# Changing a minibinder one residue at a time

The target was a YhcH/YjgK/YiaL family protein from Chlorobiales.

Target sequence: MILDKVQHADRYFAVHPRFKAAFEFIAKPDVKMLAAGTYQIQDDDLFVIIAEDRAHEHHARLEAHKKYIDIQLTIDGAFDIGWKSLATCQTLERPDDAENDVMLYADAPECQLSLSPGTFAVFFPDDAHAPNAPNTFVKKAIVKVAL

Starting binder sequence: GLSEEQRRELRRQLKNIRYRFYYVFRFGLDEEMYEEFQRYLREFAENPNLGTFEPLERAMEEFVEELSSYGSFSYDEFAQFFYQAAEEIRRLLQ

Co-folded model of the target and the binder:
Amino acid sequence: MILDKVQHADRYFAVHPRFKAAFEFIAKPDVKMLAAGTYQIQDDDLFVIIAEDRAHEHHARLEAHKKYIDIQLTIDGAFDIGWKSLATCQTLERPDDAENDVMLYADAPECQLSLSPGTFAVFFPDDAHAPNAPNTFVKKAIVKVAL
Amino acid sequence: GLSEEQRRELRRQLKNIRYRFYYVFRFGLDEEMYEEFQRYLREFAENPNLGTFEPLERAMEEFVEELSSYGSFSYDEFAQFFYQAAEEIRRLLQ
Repeated sequence: MILDKVQHADRYFAVHPRFKAAFEFIAKPDVKMLAAGTYQIQDDDLFVIIAEDRAHEHHARLEAHKKYIDIQLTIDGAFDIGWKSLATCQTLERPDDAENDVMLYADAPECQLSLSPGTFAVFFPDDAHAPNAPNTFVKKAIVKVAL
Repeated sequence: GLSEEQRRELRRQLKNIRYRFYYVFRFGLDEEMYEEFQRYLREFAENPNLGTFEPLERAMEEFVEELSSYGSFSYDEFAQFFYQAAEEIRRLLQ
């Protein structure tokens, strides 16, 4: 798992061949102006979801992805993401969903990551994460990078 | 059939719809409704036409109604998102 500011994204370009393109897309000032929806950068190999979420009382479950790396950036507002090493998860709630590339676990997170505007987190397949509802509002980018 | 540009736009709309269903589902909402939605989505994606879209659209409408019963989600935002996606899909399938 990586947690950093988008201005430091070049530290991580060598982690994956598509990371430079991913970070260059979400680091552009005009990303704030994009409407909610899905944007293809390199077809299914690299795409981004722009999402706007509001407060609610339900709690996110830990999820993990086998086919994609997640890069999640807060564009506006703020939210927290729970984290736990997948190897330490013990309570599988939903097995692999190949169509959505997701597994769900009922385990409690080990820590919470705070994502303010310009903060990003990278979740690899071994990073279980629970994107919680914001206190009020968040606009975020979720970049999917094919392995 | 659909042009390559139309198929690309259709895939984009399906990703949008899939994300919004999954967003609500990961908070522990109605698993049976989510599974039914996934079945209709797969059937539509494999053979896109108005006949395969109609069950998917009904599942989307049922999902929006379920959200309104919880009261804790912004019903209008979810409804608007699904209605815009459905309208665009119908336009592509004319």

All structures and binding outcomes described here were computed predictions, and none came from an experiment.

## 1. Arginine 26 to tryptophan

Changing the binder's arginine 26 to tryptophan, in helix 1, was disfavored by the calculation. Arg26 had formed a salt bridge with the target's Glu63 and rested against its Pro131, although it also lay near the target's positive Lys140. The variant could not be placed reliably on the target. A bulky, neutral ring was probably a poor substitute for the flexible, charged side chain, and the starting design remained the running best.

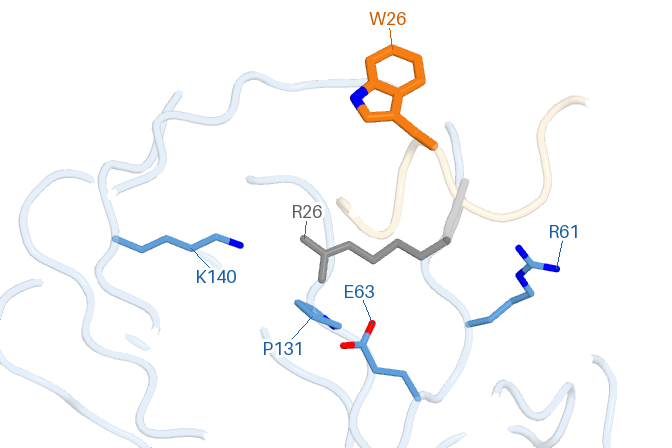
Arginine 26 (gray) to tryptophan (orange), overlaid on the earlier design's pose, with target residues Arg61, Glu63, Pro131 and Lys140 in blue. Throughout, dashed lines are the polar contacts of just the one model drawn; some don't hold up in repeat predictions, and the text doesn't count them.

## 2. Serine 72 to aspartate

Serine 72 to aspartate, in a binder loop, came out ahead in the prediction. Ser72 had leaned on the target's His56, whereas Asp72 hydrogen-bonded to the target's His58. A carboxylate is a good hydrogen-bond acceptor, which may have outweighed the repulsion from the target's nearby Glu57. This variant became the running best.

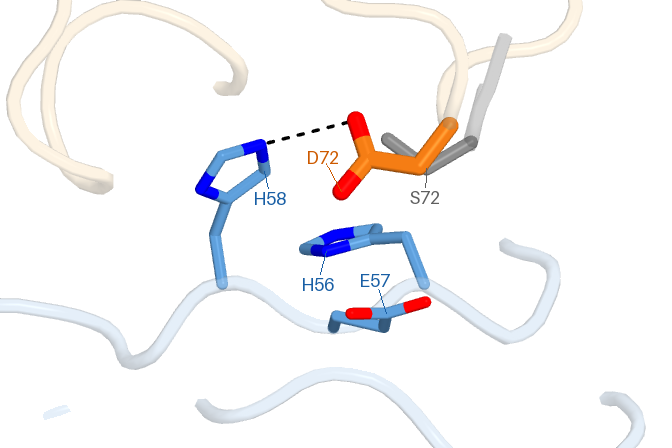
Serine 72 to aspartate, beside the target's His56, Glu57 and His58.

## 3. Phenylalanine 27 to leucine

Phenylalanine 27 to leucine, in helix 1, brought a large predicted loss. The ring had nestled among the target's loop residues His56, His58, His59, Ala60 and Asn132. With leucine, no dependable binding arrangement emerged, suggesting that this histidine-rich surface needed a broad, flat partner. Phe27 stayed.

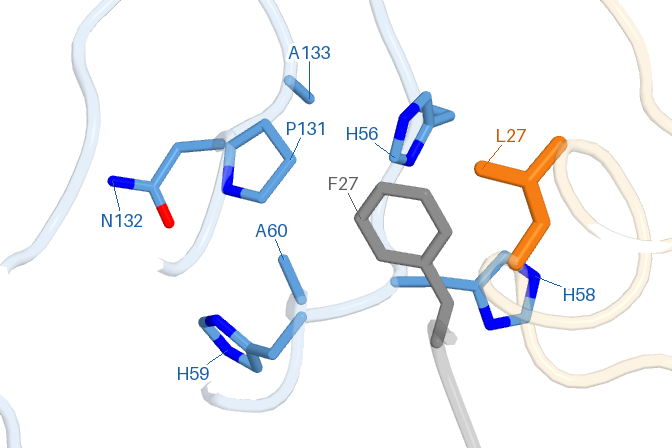
Phenylalanine 27 to leucine, among the target's His56, His58, His59, Ala60 and Asn132.

## 4. Glycine 28 to tryptophan

The variant changing glycine 28 to tryptophan ranked far worse and was dropped. Gly28, in the loop after helix 1, had only grazed the target's Arg61, and the variant's position on the target was uncertain. There may have been no room for a large ring, or the loop may have needed a backbone shape that only glycine readily adopts.

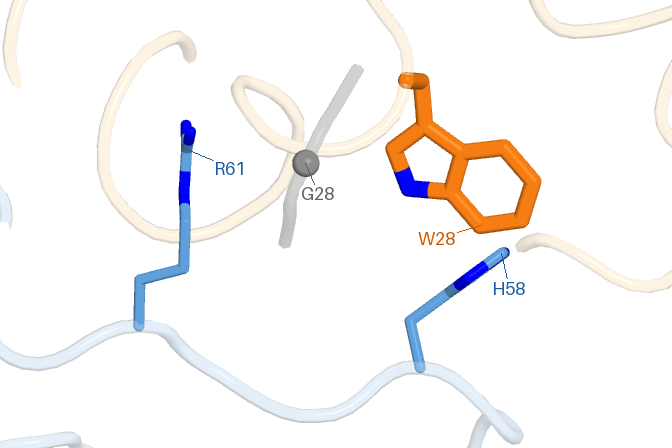
Glycine 28 to tryptophan, overlaid on the earlier design's pose, with the target's His58 and Arg61.

## 5. Tyrosine 34 to glycine

Tyrosine 34 to glycine, in helix 2, was predicted to be strongly deleterious. Tyr34 had lain against the target's Arg94 and hydrogen-bonded to its Asn100, and without it the modelled complex was unreliable. Glycine both removes a side chain and tends to destabilize helices, so either effect could have contributed. The tyrosine was retained.

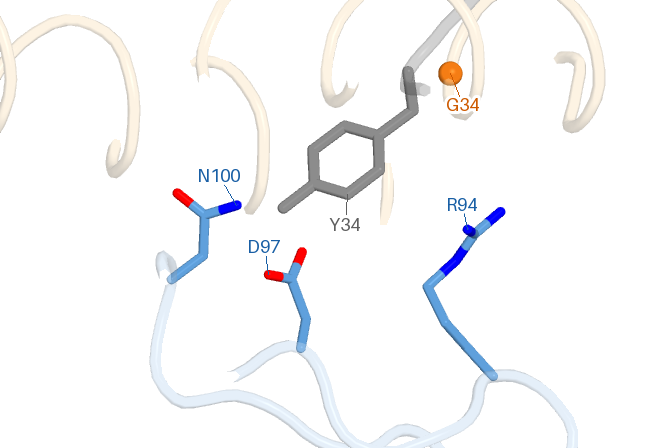
Tyrosine 34 to glycine, near the target's Arg94, Asp97 and Asn100.

## 6. Asparagine 16 to threonine

Asparagine 16 to threonine, in helix 1, was predicted to be neutral. Both residues hydrogen-bonded to the backbone and side chain of the target's Thr38, but threonine lost asparagine's packing against the target's Gly37 and Thr38. The hydrogen bonds therefore seemed to matter more than the packing on this strand. The running best kept Asn16.

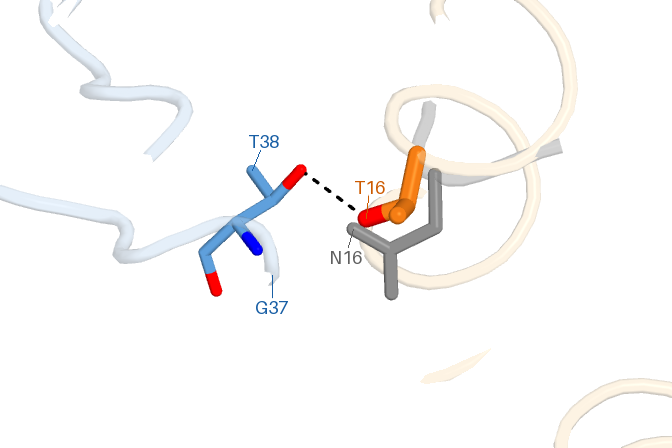
Asparagine 16 to threonine, beside the target's Gly37 and Thr38.

## 7. Arginine 26 to tyrosine

Arginine 26 to tyrosine came out far behind in the prediction and was discarded. In the running best, Arg26 paired with the target's Glu63 while its backbone hydrogen-bonded to the target's Arg61. Tyrosine, like tryptophan, left the binder without a convincing placement. This strengthened the inference that a rigid, neutral ring could not replace the charge pair.

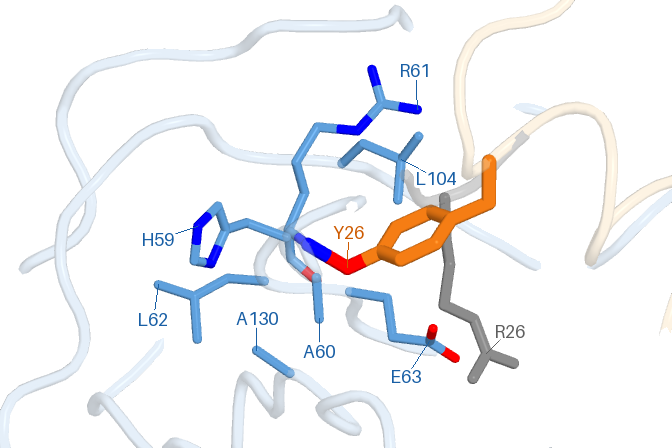
Arginine 26 to tyrosine, with target residues including Ala60, Arg61, Leu62 and Glu63.

## 8. Glutamine 38 to isoleucine

A predicted loss followed the change of glutamine 38 to isoleucine in helix 2. Gln38 had hydrogen-bonded to the target's Asn100, while Ile38 instead pressed against the target's Glu99. A hydrocarbon side chain cannot form hydrogen bonds and probably suited this polar, acidic loop poorly. Gln38 stayed.

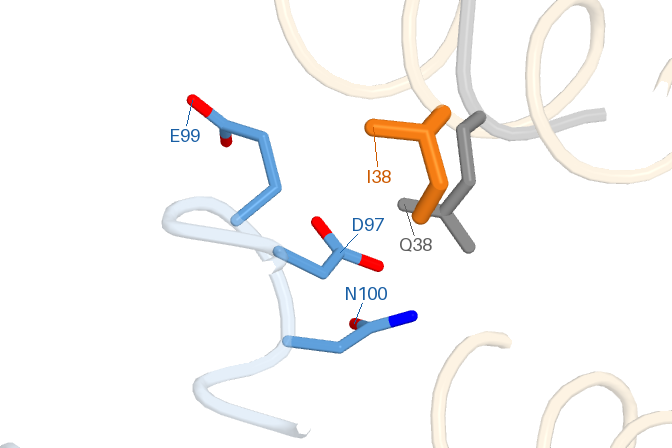
Glutamine 38 to isoleucine, near the target's Asp97, Glu99 and Asn100.

## 9. Phenylalanine 25 to leucine

Phenylalanine 25 to leucine, in helix 1, was favored by the calculation and carried forward. Both residues packed against the target's Arg94 and Leu104 and hydrogen-bonded through their backbone to its Arg61.

Elsewhere, the binder's Tyr22 left the target's Glu63 to hydrogen-bond with the target's backbone at Asn100. The binder's Phe27 gained contact with the target's Ala133, and the binder's Tyr23 lost its packing against the target's Asp53. The smaller side chain may have let the helix settle differently, but its own contacts did not explain the gain.

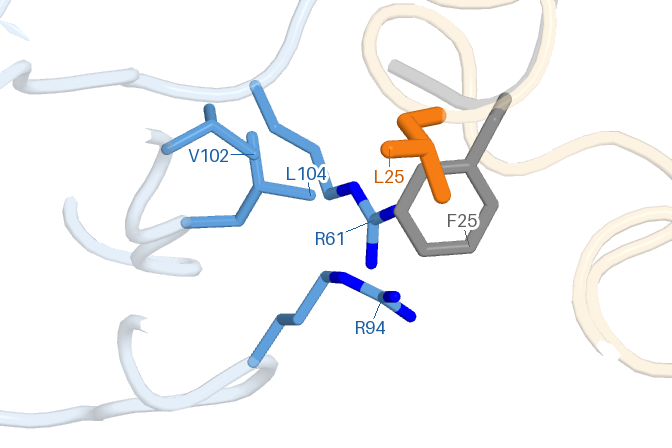
Phenylalanine 25 to leucine, with the target's Arg61, Arg94, Val102 and Leu104.

## 10. Tyrosine 22 to arginine

Tyrosine 22 to arginine, in helix 1, ranked far worse than the new running best. Arg22 kept the hydrogen bond to the target's Asn100 backbone and shifted its packing from that residue to the target's Val102, but it brought a positive charge near the target's Lys144. The binder's Phe27 also lost the target's Ala133. Repulsion and the missing ring were both plausible causes, and Tyr22 remained.

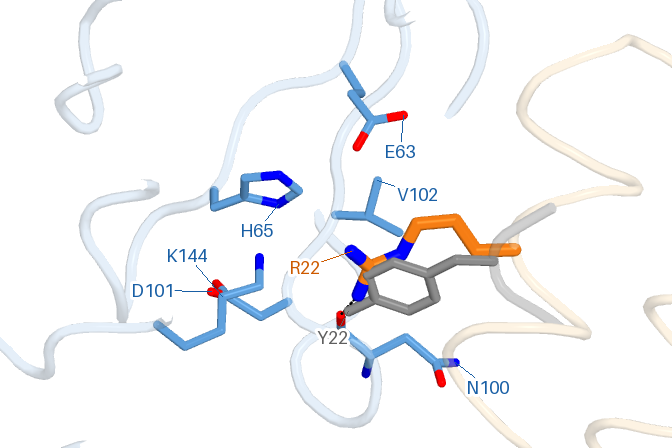
Tyrosine 22 to arginine, with target residues including Glu63, Asn100, Val102 and Lys144.

## 11. Phenylalanine 27 to leucine, alongside Leu25

Phenylalanine 27 to leucine, now made in the binder carrying Leu25, was again strongly disfavored by the calculation. Leu27 still touched the target's His56 and His58, and its backbone hydrogen-bonded to the latter, but it no longer reached the target's His59, Ala60 or Ala133. Neighboring contacts shifted too, and the binder's Tyr23 lost a hydrogen bond to the target's His56. Leucine apparently could not span this site, so Phe27 was kept, even though the same substitution had helped at position 25.

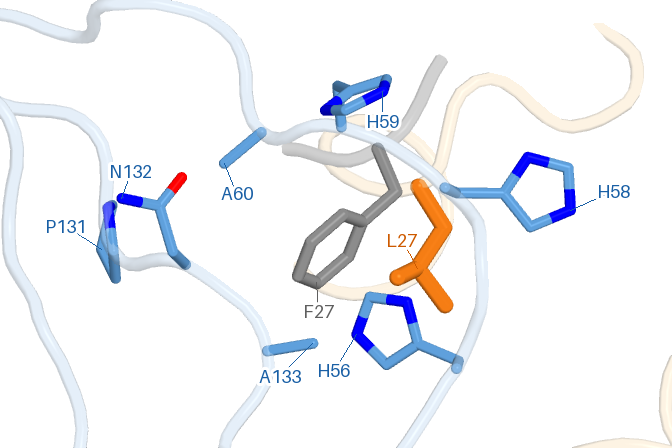
Phenylalanine 27 to leucine, among the target's His56, His58, His59, Ala60 and Ala133.

## 12. Lysine 15 to isoleucine

Lysine 15 to isoleucine, in helix 1, came out about level in the prediction. Ile15 preserved the packing against the target's Thr38 and Phe47, gave up the salt bridge to its Asp44 and gained contact with its Ile49. Added hydrophobic contact may have offset the lost charge pair, although contacts of the binder's Tyr22 and Phe27 also shifted. The running best was unchanged.

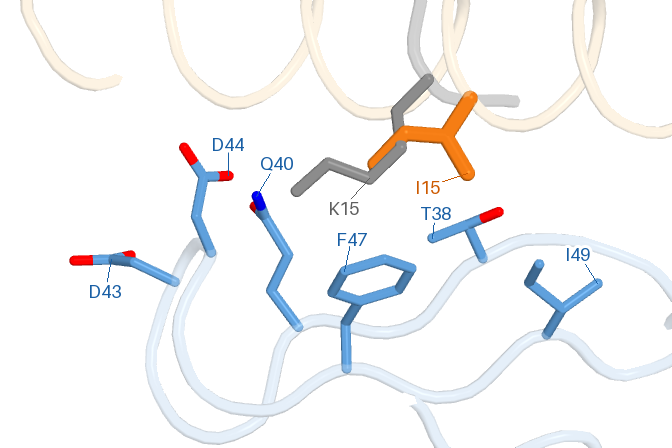
Lysine 15 to isoleucine, with target residues including Thr38, Asp44, Phe47 and Ile49.

## 13. Leucine 25 to methionine

Leucine 25 to methionine was predicted to be deleterious. Met25 still lay against the target's Arg94 but lost the packing with its Leu104 and the backbone hydrogen bond to its Arg61. The shifts at the binder's Tyr22, Tyr23 and Phe27 that had accompanied leucine were reversed. Compact, branched leucine thus seemed to fit better than either flexible methionine or larger phenylalanine, and it stayed.

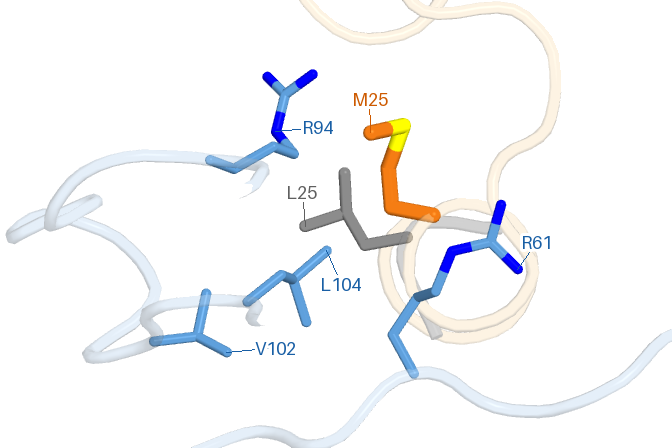
Leucine 25 to methionine, with the target's Arg61, Arg94, Val102 and Leu104.

## 14. Arginine 26 to asparagine

With arginine 26 changed to asparagine, the design ranked worse. Asn26 hydrogen-bonded to the target's Arg61 and Glu63, but the salt bridge to the latter disappeared, as did packing against the target's Ala60 and Pro131. Shifts elsewhere, including a new salt bridge between the binder's Arg20 and the target's Asp53, did not compensate. Taken with the aromatic variants, this suggested that a long, positively charged side chain mattered here. Arg26 was retained.

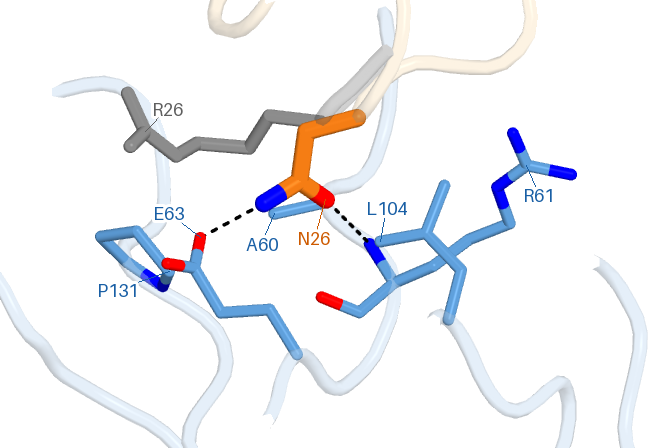
Arginine 26 to asparagine, with the target's Ala60, Arg61, Glu63, Leu104 and Pro131.

## 15. Serine 74 to histidine

Serine 74 to histidine, in a binder loop, gave a predicted gain and entered the running best. Ser74 had scarcely reached the target's Arg54, whereas His74 packed against the target's Asp53 and Arg54 and hydrogen-bonded to the aspartate. Among other shifts, the binder's Tyr23 also gained packing and a hydrogen bond with that aspartate. The larger polar ring probably bridged a gap that serine had left open.

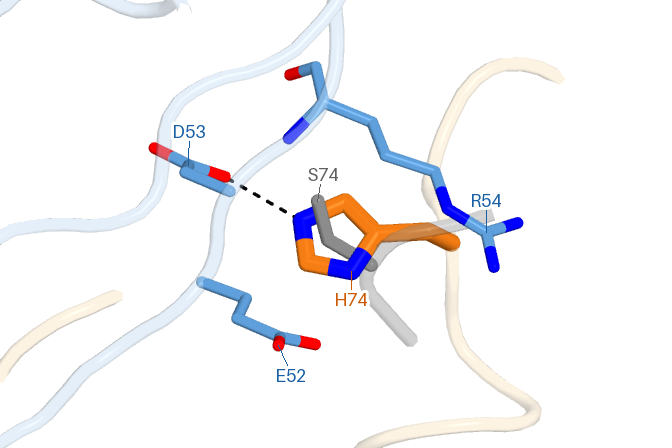
Serine 74 to histidine, beside the target's Glu52, Asp53 and Arg54.

## 16. Arginine 20 to phenylalanine

Arginine 20 to phenylalanine, in helix 1, was predicted to be beneficial and was kept. Arg20 had only brushed the target's Ala36, Gly37, Ile49 and Ile50, and Phe20 made no consistent target contact, so direct contacts did not explain the result.

Earlier in the helix, the backbones of the binder's Arg8 and Arg12 gained hydrogen bonds to the target's Gln40, and the binder's Arg11 formed a salt bridge with the target's Asp43. The binder's Asn16 and Tyr22 lost some packing. The change may have acted indirectly, by altering how the helix sat.

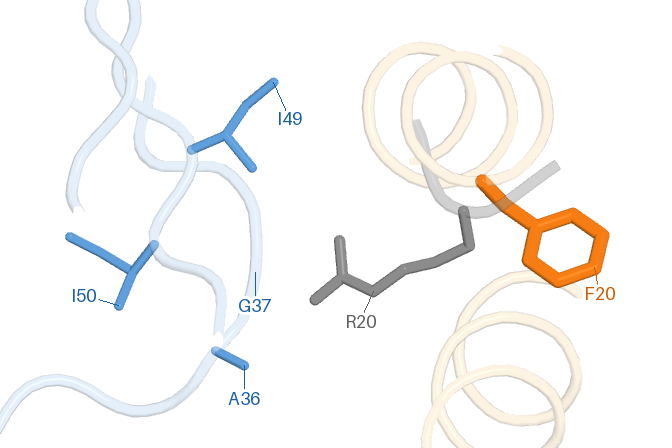
Arginine 20 to phenylalanine, with the target's Ala36, Gly37, Ile49 and Ile50.

## What the predictions favored

The overall best design combined serine 72 to aspartate, phenylalanine 25 to leucine, serine 74 to histidine and arginine 20 to phenylalanine. It ranked far better than the start, and its interface was predicted with confidence.

Final binder sequence: GLSEEQRRELRRQLKNIRYFFYYVLRFGLDEEMYEEFQRYLREFAENPNLGTFEPLERAMEEFVEELSSYGDFHYDEFAQFFYQAAEEIRRLLQ

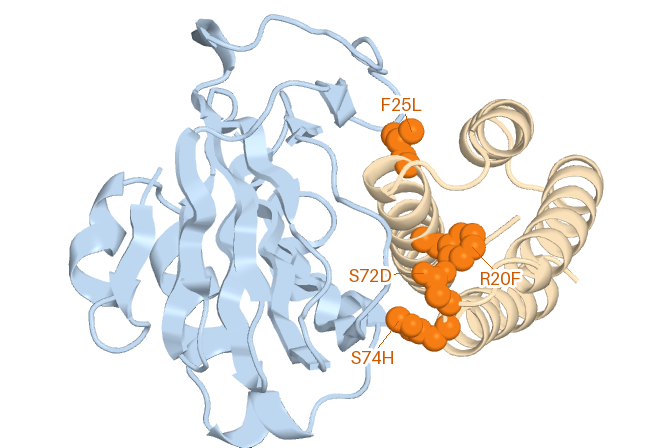
The whole final complex, with the target in pale blue, the binder in pale orange and the side chains that differ from the start as orange spheres.

Helix 1 carried most of the modelled interface. There the predictions favored a broad aromatic ring at binder position 27 for the target's histidine-rich loop, arginine at 26 for its Glu63, leucine at 25 against its Arg94 and Leu104, and tyrosine at 22 beside its Asn100. Binder position 16 accepted either hydrogen-bonding residue tried, and position 15 accepted lysine or isoleucine. The binder's Tyr19 covered the target's Ile49, Ala51 and Ile142 but was never varied.

Elsewhere on the binder, the predictions favored tyrosine at 34 against the target's Arg94, polar glutamine at 38 near its Asn100, and aspartate at 72 and histidine at 74 along the target's stretch from Asp53 to His58. Phenylalanine was preferred to arginine at 20, though it had no clear partner.

The changes to avoid, by these predictions, were removing the charge at binder position 26, shrinking the side chains at 27 or 34, putting methionine at 25, adding a bulky ring at 28, making 38 hydrophobic, and placing a positive charge at 22 near the target's Lys144.